Engineer: The target is a molybdopterin synthase sulfur carrier subunit from Candidatus Acetothermia bacterium: MKVTVKIFFSFKEEVDGDNILIDLPAGAKVSDAFVNLSRRFPTLSKRLFAPSGEIHRHLSALVNGTNVTFRQGCNTGLKDGDTLTILPPVGGG

The starting antibody Fv is: VH: EVQLLESGGGLVQPGGSLRLSCAASGFTFDNYFMSWVRQAPGKGLEWVSTISPSAIFTYDAESVKGRFTISRDNSKNTLYLQMNSLRAEDTAVYYCAKDKGLPLGPRERDPDFPWGQGTLVTVSS VL: QSALTQPRSVSGSPGQSVTISCTGTRSDDEDDNGVSWYQQHPGKAPKVIIYDASKRPSGVPDRFSGSKSGNTASLTISGLQAEDEADYYCSAREYFTWLFGGGTKVTVL

Computed backbone of the complex, before any changes:
Amino acid sequence: MKVTVKIFFSFKEEVDGDNILIDLPAGAKVSDAFVNLSRRFPTLSKRLFAPSGEIHRHLSALVNGTNVTFRQGCNTGLKDGDTLTILPPVGGG
Amino acid sequence: EVQLLESGGGLVQPGGSLRLSCAASGFTFDNYFMSWVRQAPGKGLEWVSTISPSAIFTYDAESVKGRFTISRDNSKNTLYLQMNSLRAEDTAVYYCAKDKGLPLGPRERDPDFPWGQGTLVTVSS
Amino acid sequence: QSALTQPRSVSGSPGQSVTISCTGTRSDDEDDNGVSWYQQHPGKAPKVIIYDASKRPSGVPDRFSGSKSGNTASLTISGLQAEDEADYYCSAREYFTWLFGGGTKVTVL
């Protein structure tokens, strides 16, 4: 399945603010998209994950405009054609 | 209460194969990474392999890469380790470990990190 | 092949404190730093006693404390008791992989 990813912060690769199309198996979750991105764009690893391997608490993730905190968090299911938006912390806290 | 029960260990010849299982209960299995860690007799702990909650991603220690395959069946709450091309240095107690969840949101943080009791694999001629 | 270094053994008398070092951890000071300590009694599975360098899981006595400075994590057992005699392992995460120390035997004299 195809998922469009929008990343609203800078990292070392040449993809900034652009749509990123990723391919994931059927049944993939938001967490799988994060892992896919960290493997594809190594400089994202430290922006997405803490050393423990947990996703940074200060990131926001939206699926089709809905923050995943109102769903199943990183276990929120993804579907073909979904848009995943990843935002940095807003307002310094 | 979280419980992890390993099985499938035993005596095997060098070059042989075994499949380990770990039955999990007391938590939402498909929310967590799961790992295998081993301990050779009289030695320390060594990480073997890790699998993501949906099983899409796996991570293997260099010492087992290409020989061991981690897998899971979320419908059965079971973790597996397929061990092929076994060597004497693979002799160890193999532990199943509940690993991290991926917390994003107010309800998913879980500091509980239980391990199973282990299953012994002996690789000997 | 582990990059984490622990002393082979430490000892103390009941009521004393012992400290175990774990060198080779990441130098950053993130709260979710992935540094853990495990206690293992003979014939038993390892049990997590410290995670993220300094946090205790529920049910672990507060005489166990952890800290981290630079590349070194430390486990301190204060008020040493006979049941604290065990092997202790540190671990560090490299995101989705694990590194373990060689283990430290704590002896209660």

How does it sit?

Analyst: All structures and binding outcomes here are computed estimates, and none has been measured. Numbering is sequential along each chain. Heavy CDR-H2 lies along the target helix carrying D32, V35, N36 and R39, while CDR-H1 reaches target K29 and N75. CDR-H3 rests leucines against a largely nonpolar patch around target I55, L59 and C74. The light chain holds the target loop from F49 to R57.

Engineer: Heavy L104 packs against target I55, L59, A61 and C74, and light G34 grazes target S52. With heavy L104R/light G34A, would binding suffer?

Analyst: Yes, severely, by the prediction. No reliable pose emerges. Burying a charge in that nonpolar patch is a plausible cause, though the alanine may contribute.

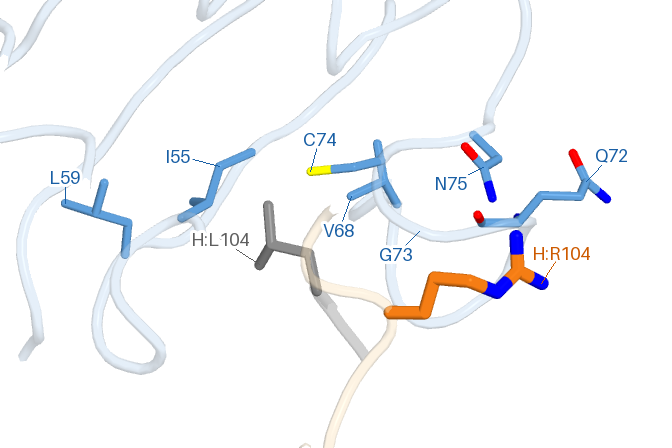
Heavy L104R overlaid on the earlier pose near target I55, L59 and C74, with the old side chain gray, the new one orange and target residues blue. Here and below, any dashes link polar atoms that lie close in one sampled model; the discussion ignores those that don't recur across predictions.

Engineer: Light D28 brushes target P51. Light D32 packs on target A50, bonds backbone to backbone with S52, and forms a salt bridge with R57, though it lies near acidic E54. Does light D28N/D32S loosen the hold?

Analyst: The predicted hold is far weaker, and the placement is uncertain. Serine cannot supply that salt bridge, but either edit might also disturb the shape of CDR-L1.

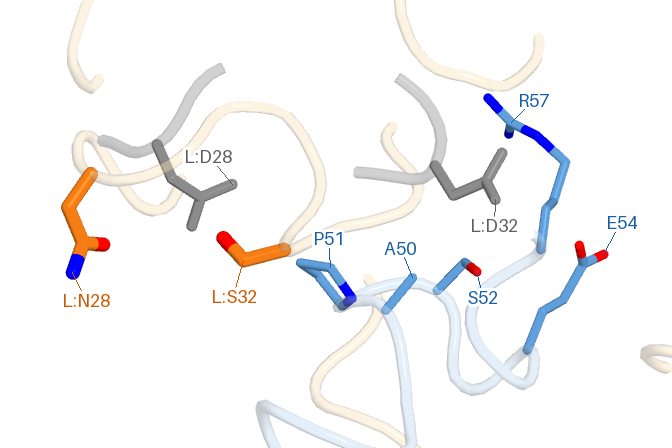
Light D28N/D32S overlaid on the earlier pose near target P51, S52 and R57.

Engineer: Heavy S54 hydrogen-bonds to target D32, and heavy Y59 leans on target R39. After heavy S54T/Y59R, is binding more or less avid?

Analyst: Much less, as modelled, with no dependable docking. The new arginine could repel target R39, and threonine's extra methyl could crowd the serine's site.

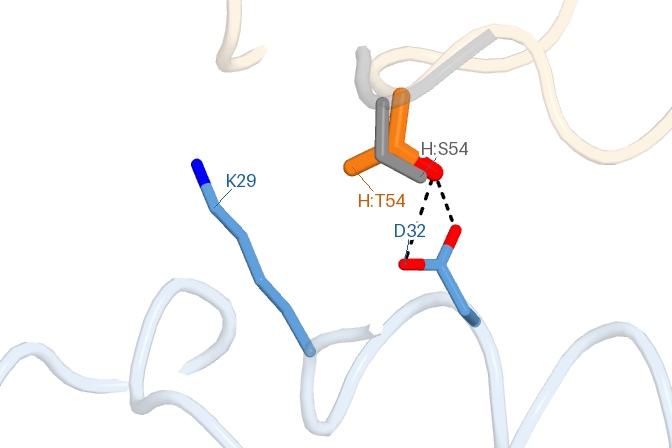
Heavy S54T with target K29 and D32.

Engineer: Heavy I56 sits against target P25, A28 and D32, while light E94 only skims target P51. Would heavy I56V/light E94I cost binding?

Analyst: Yes, a large loss is predicted, and the complex cannot be placed with confidence. Valine may fill the site less well, but these modest contact differences hardly explain so large a drop.

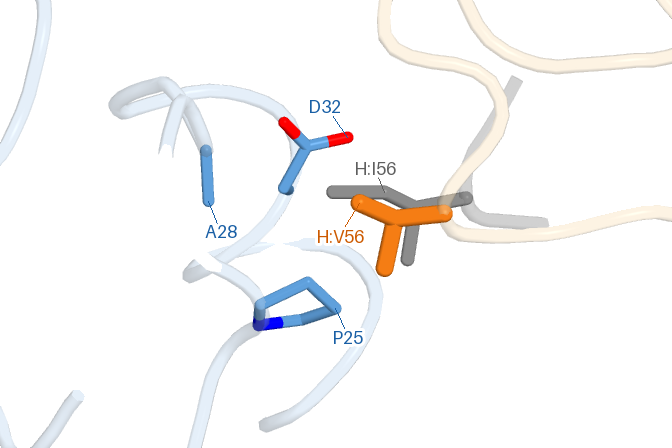
Heavy I56V with target P25, A28 and D32.

Engineer: Light N33 grazes target P51 and S52, and light F96 packs against target F49 and G53. Does light N33L/F96I reduce the grip?

Analyst: The computed grip falls sharply, leaving no trustworthy arrangement. Isoleucine lacks the flat ring that may suit this loop, although the leucine could share the blame.

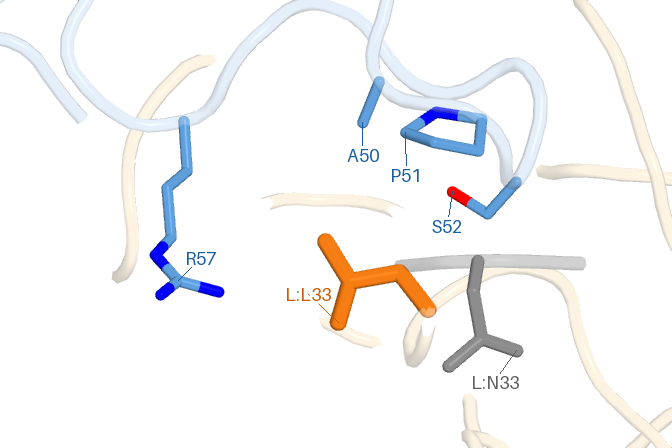
Light N33L with target A50, P51, S52 and R57.

Engineer: Heavy L102 touches target S31 and I55, and heavy S54 has its bond to target D32. After heavy S54D/L102G, is binding tighter or looser?

Analyst: Far looser, the prediction says, with the pose unresolved. Both edits look costly: aspartate would face another acid, and glycine gives up the leucine's packing while making CDR-H3 more flexible.

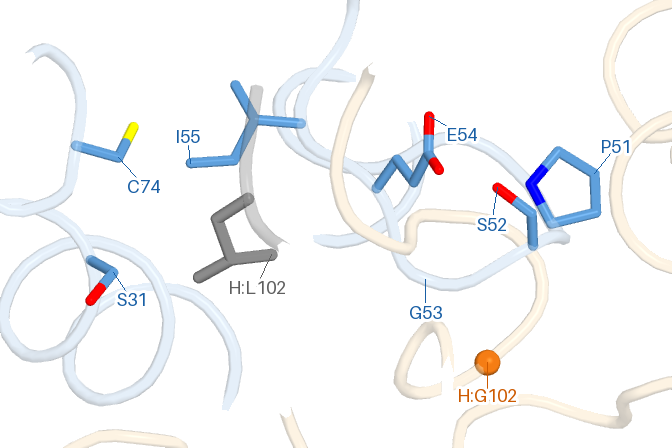
Heavy L102G overlaid on the earlier pose near target S31, I55 and C74.

Engineer: Heavy F57 lies across target D32, V35, N36 and R39, and heavy G105 just reaches target T69. With heavy F57L/G105H, would binding suffer?

Analyst: Yes, it is expected to suffer badly, and no convincing complex forms. Leucine probably covers less of the helix, and histidine may not fit where glycine does.

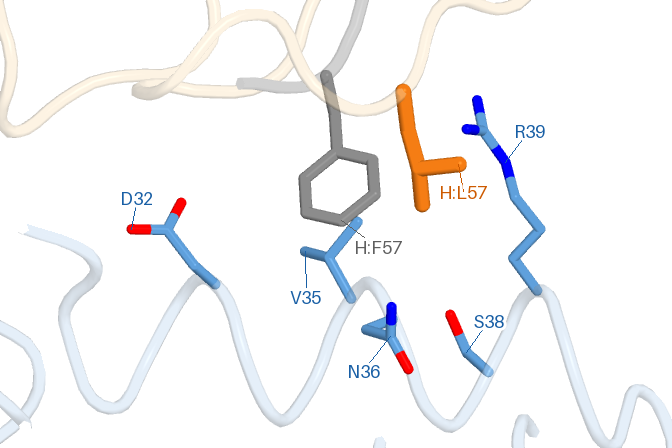
Heavy F57L with target D32, V35, N36 and R39.

Engineer: Heavy P53 has no consistent target contact, and heavy P106 brushes target T69. Does heavy P53D/P106A weaken the hold?

Analyst: No, the predicted hold becomes far firmer, so this variant is now the current lead. Heavy D53 forms a salt bridge with target K29 and a hydrogen bond to S31, despite sitting near target D32. Heavy A106 only grazes target R57. Light E30 loses its packing on target P51, and light D32 its bridge to R57, so that bridge appears dispensable here. The new polar contacts likely drive the gain, but the edits are not separated.

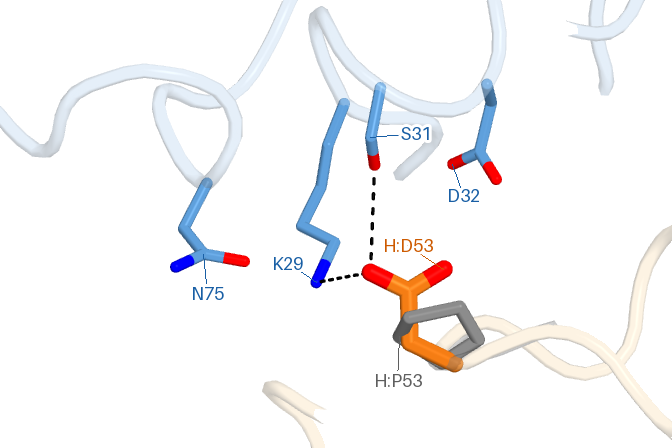
Heavy P53D with target K29, S31, D32 and N75.

Engineer: Heavy D53 now engages target K29 and S31, and heavy I56 still meets target P25, A28 and D32. After heavy D53Y/I56L, is binding more or less avid?

Analyst: Much less, by the calculation. Heavy Y53 packs on target S31 and V35 without the aspartate's polar bonds, and heavy L56 misses target A28. Heavy D30 trades its backbone bond to target K29 for a salt bridge, heavy F33 meets target V35, and heavy F57 leaves target D32. The added packing apparently cannot make up for the losses.

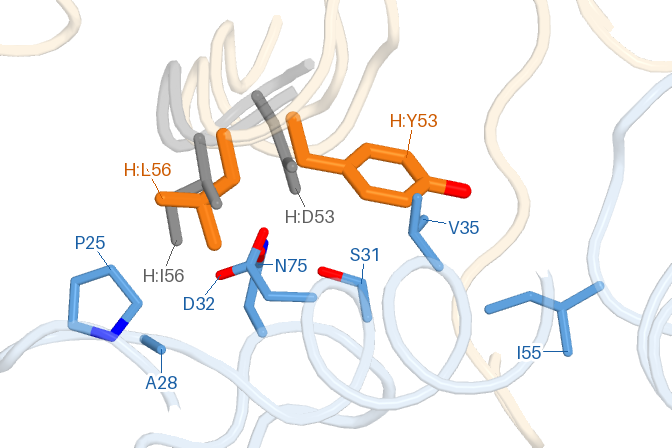
Heavy D53Y/I56L with target P25, A28, S31, D32 and V35.

Engineer: Heavy N31 packs on target N75 and hydrogen-bonds to it, while heavy F57 covers the target helix. Would heavy N31Y/F57Y hurt binding?

Analyst: No, predicted binding improves, and both edits join the current lead. Heavy Y31 keeps only the packing on target N75. Heavy Y57 retains the ring's contacts and adds a hydrogen bond to target N36. An aromatic ring with a polar tip plausibly suits this partly polar helix, though Y31 may also help.

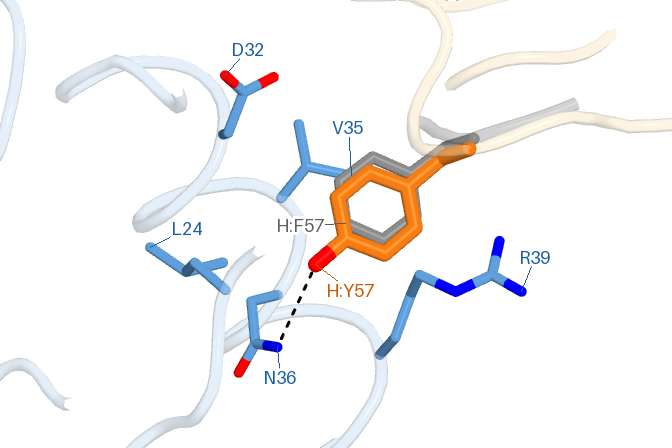
Heavy F57Y with target D32, V35, N36 and R39.

Engineer: Heavy S54 still bonds to target D32, but heavy Y59 now only skims target V35 and R39. Does heavy S54L/Y59R reduce the hold?

Analyst: Yes, the modelled hold drops steeply, with no settled pose. Leucine cannot donate the serine's hydrogen bond, and arginine again brings positive charge toward target R39.

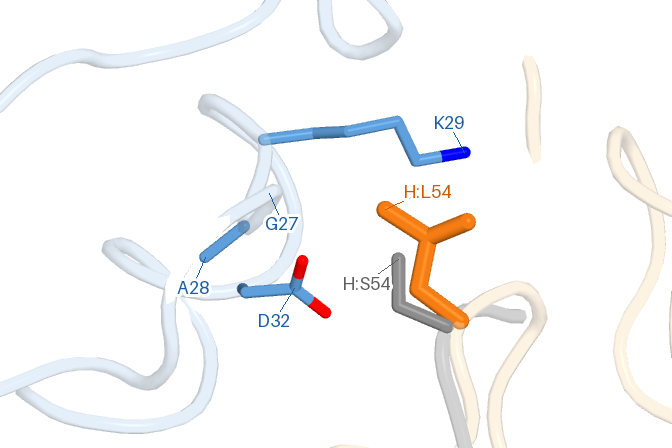
Heavy S54L overlaid on the earlier pose near target A28, K29 and D32.

Engineer: Take that same serine, and light F96 against target F49 and G53. After heavy S54T/light F96Y, is binding stronger or weaker?

Analyst: Far weaker, as predicted. Heavy T54 keeps the bond to target D32 and packs on it and K29, but light Y96 merely brushes target V35, F49 and G53. Heavy D53 loses its bond to target S31, and heavy L102 its contact with target F49. Heavy Y57 trades its target N36 bond for bonds to the backbone of D32 and N36, and heavy L104 gains target F34. Either added group may nudge a close fit out of place.

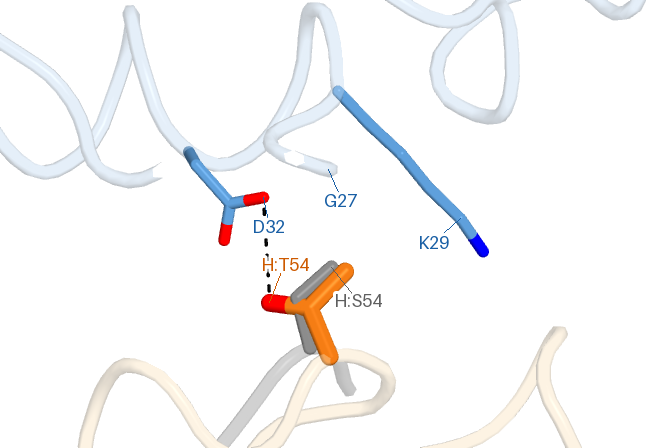
Heavy S54T with target G27, K29 and D32.

Engineer: Heavy Y31 rests on target N75, and heavy Y59 grazes target V35 and R39. With heavy Y31L/Y59W, would binding suffer?

Analyst: Yes, predicted binding declines. Heavy L31 still meets target N75, heavy W59 packs on target V35 and R39, and heavy T58 regains a backbone hydrogen bond to R39. These contacts don't explain the decline.

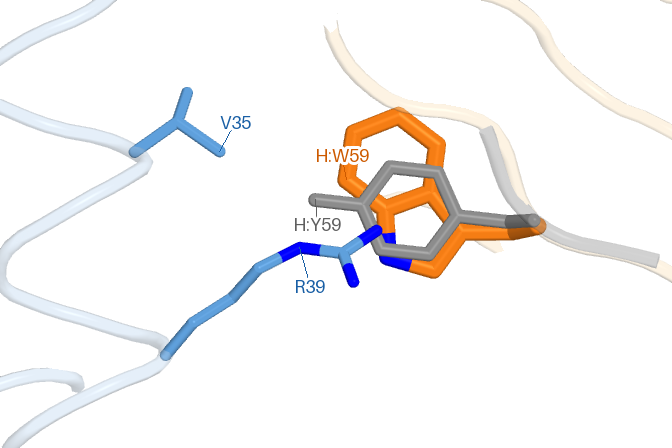
Heavy Y59W with target V35 and R39.

Engineer: Heavy Y31 has that N75 contact, and heavy L104 covers target I55, L59, A61 and C74. Does heavy Y31T/L104I loosen the hold?

Analyst: No, the computed hold is about the same, and the current lead stays. Heavy T31 still packs on target N75. Heavy I104 keeps target I55, A61 and C74, exchanging L59 for F34 and G73. The patch seems to accept another aliphatic shape, and heavy 31 may not need a ring, unless the edits offset each other.

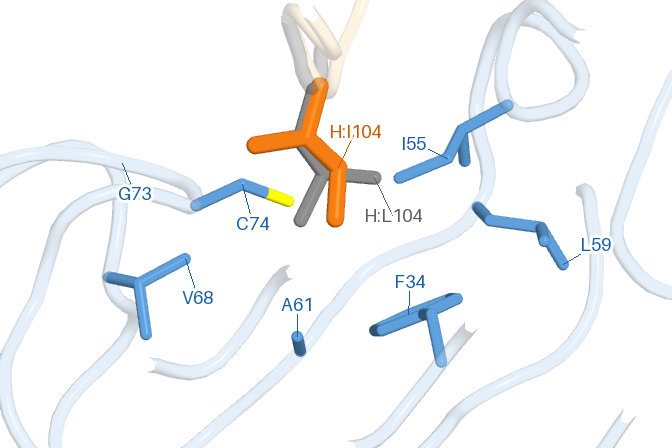
Heavy L104I with target F34, I55, L59, A61, G73 and C74.

Engineer: In the current lead, heavy P103 brushes target I55, and heavy R109 packs on target E54. After heavy P103H/R109P, is binding more or less avid?

Analyst: More avid, the prediction suggests, so both edits are kept. Heavy H103 only grazes target E54, I55 and C74, and heavy P109 has no lasting contact. Heavy L102 gains target C74 and heavy T58 bonds through backbone to target R39, while heavy L104 leaves target A61. Moving the proline may reshape CDR-H3 favorably, since neither new side chain touches much.

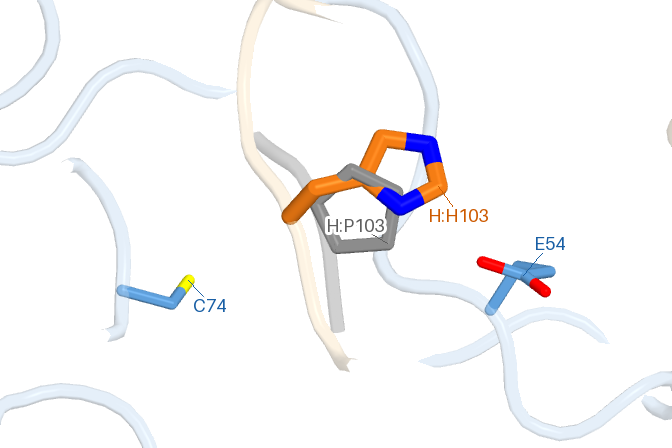
Heavy P103H with target E54 and C74.

Engineer: Which design comes out best overall?

Analyst: That variant, carrying heavy N31Y/P53D/F57Y/P103H/P106A/R109P with the light chain unchanged. Its interface is confidently modelled, and its predicted binding is far better than at the start.

Its sequence is: VH: EVQLLESGGGLVQPGGSLRLSCAASGFTFDYYFMSWVRQAPGKGLEWVSTISDSAIYTYDAESVKGRFTISRDNSKNTLYLQMNSLRAEDTAVYYCAKDKGLHLGAREPDPDFPWGQGTLVTVSS VL: QSALTQPRSVSGSPGQSVTISCTGTRSDDEDDNGVSWYQQHPGKAPKVIIYDASKRPSGVPDRFSGSKSGNTASLTISGLQAEDEADYYCSAREYFTWLFGGGTKVTVL

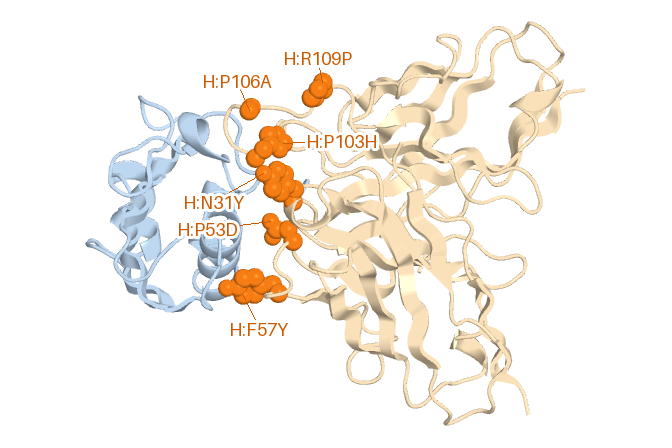
The whole final complex, with the target pale blue, the binder pale orange and side chains that differ from the start as orange spheres.

Engineer: What does this target want from a binder?

Analyst: The predictions favor an aspartate at heavy 53 for target K29 and S31, a small serine at heavy 54 for target D32, isoleucine at heavy 56 against target P25, and tyrosine at heavy 57 along the helix, bonding to target N36. They favor aliphatic side chains at heavy 102 and 104 around target I55, L59 and C74, and light Y95 and F96 against the target's F49 to G53 loop. Heavy 31 looks more tolerant.

They disfavor positive charge in the nonpolar patch or beside target R39, replacing heavy S54 or light F96, and shrinking heavy 57 or 102. Because the edits come in pairs, each preference is an inference, and extra contacts alone do not ensure better predicted binding.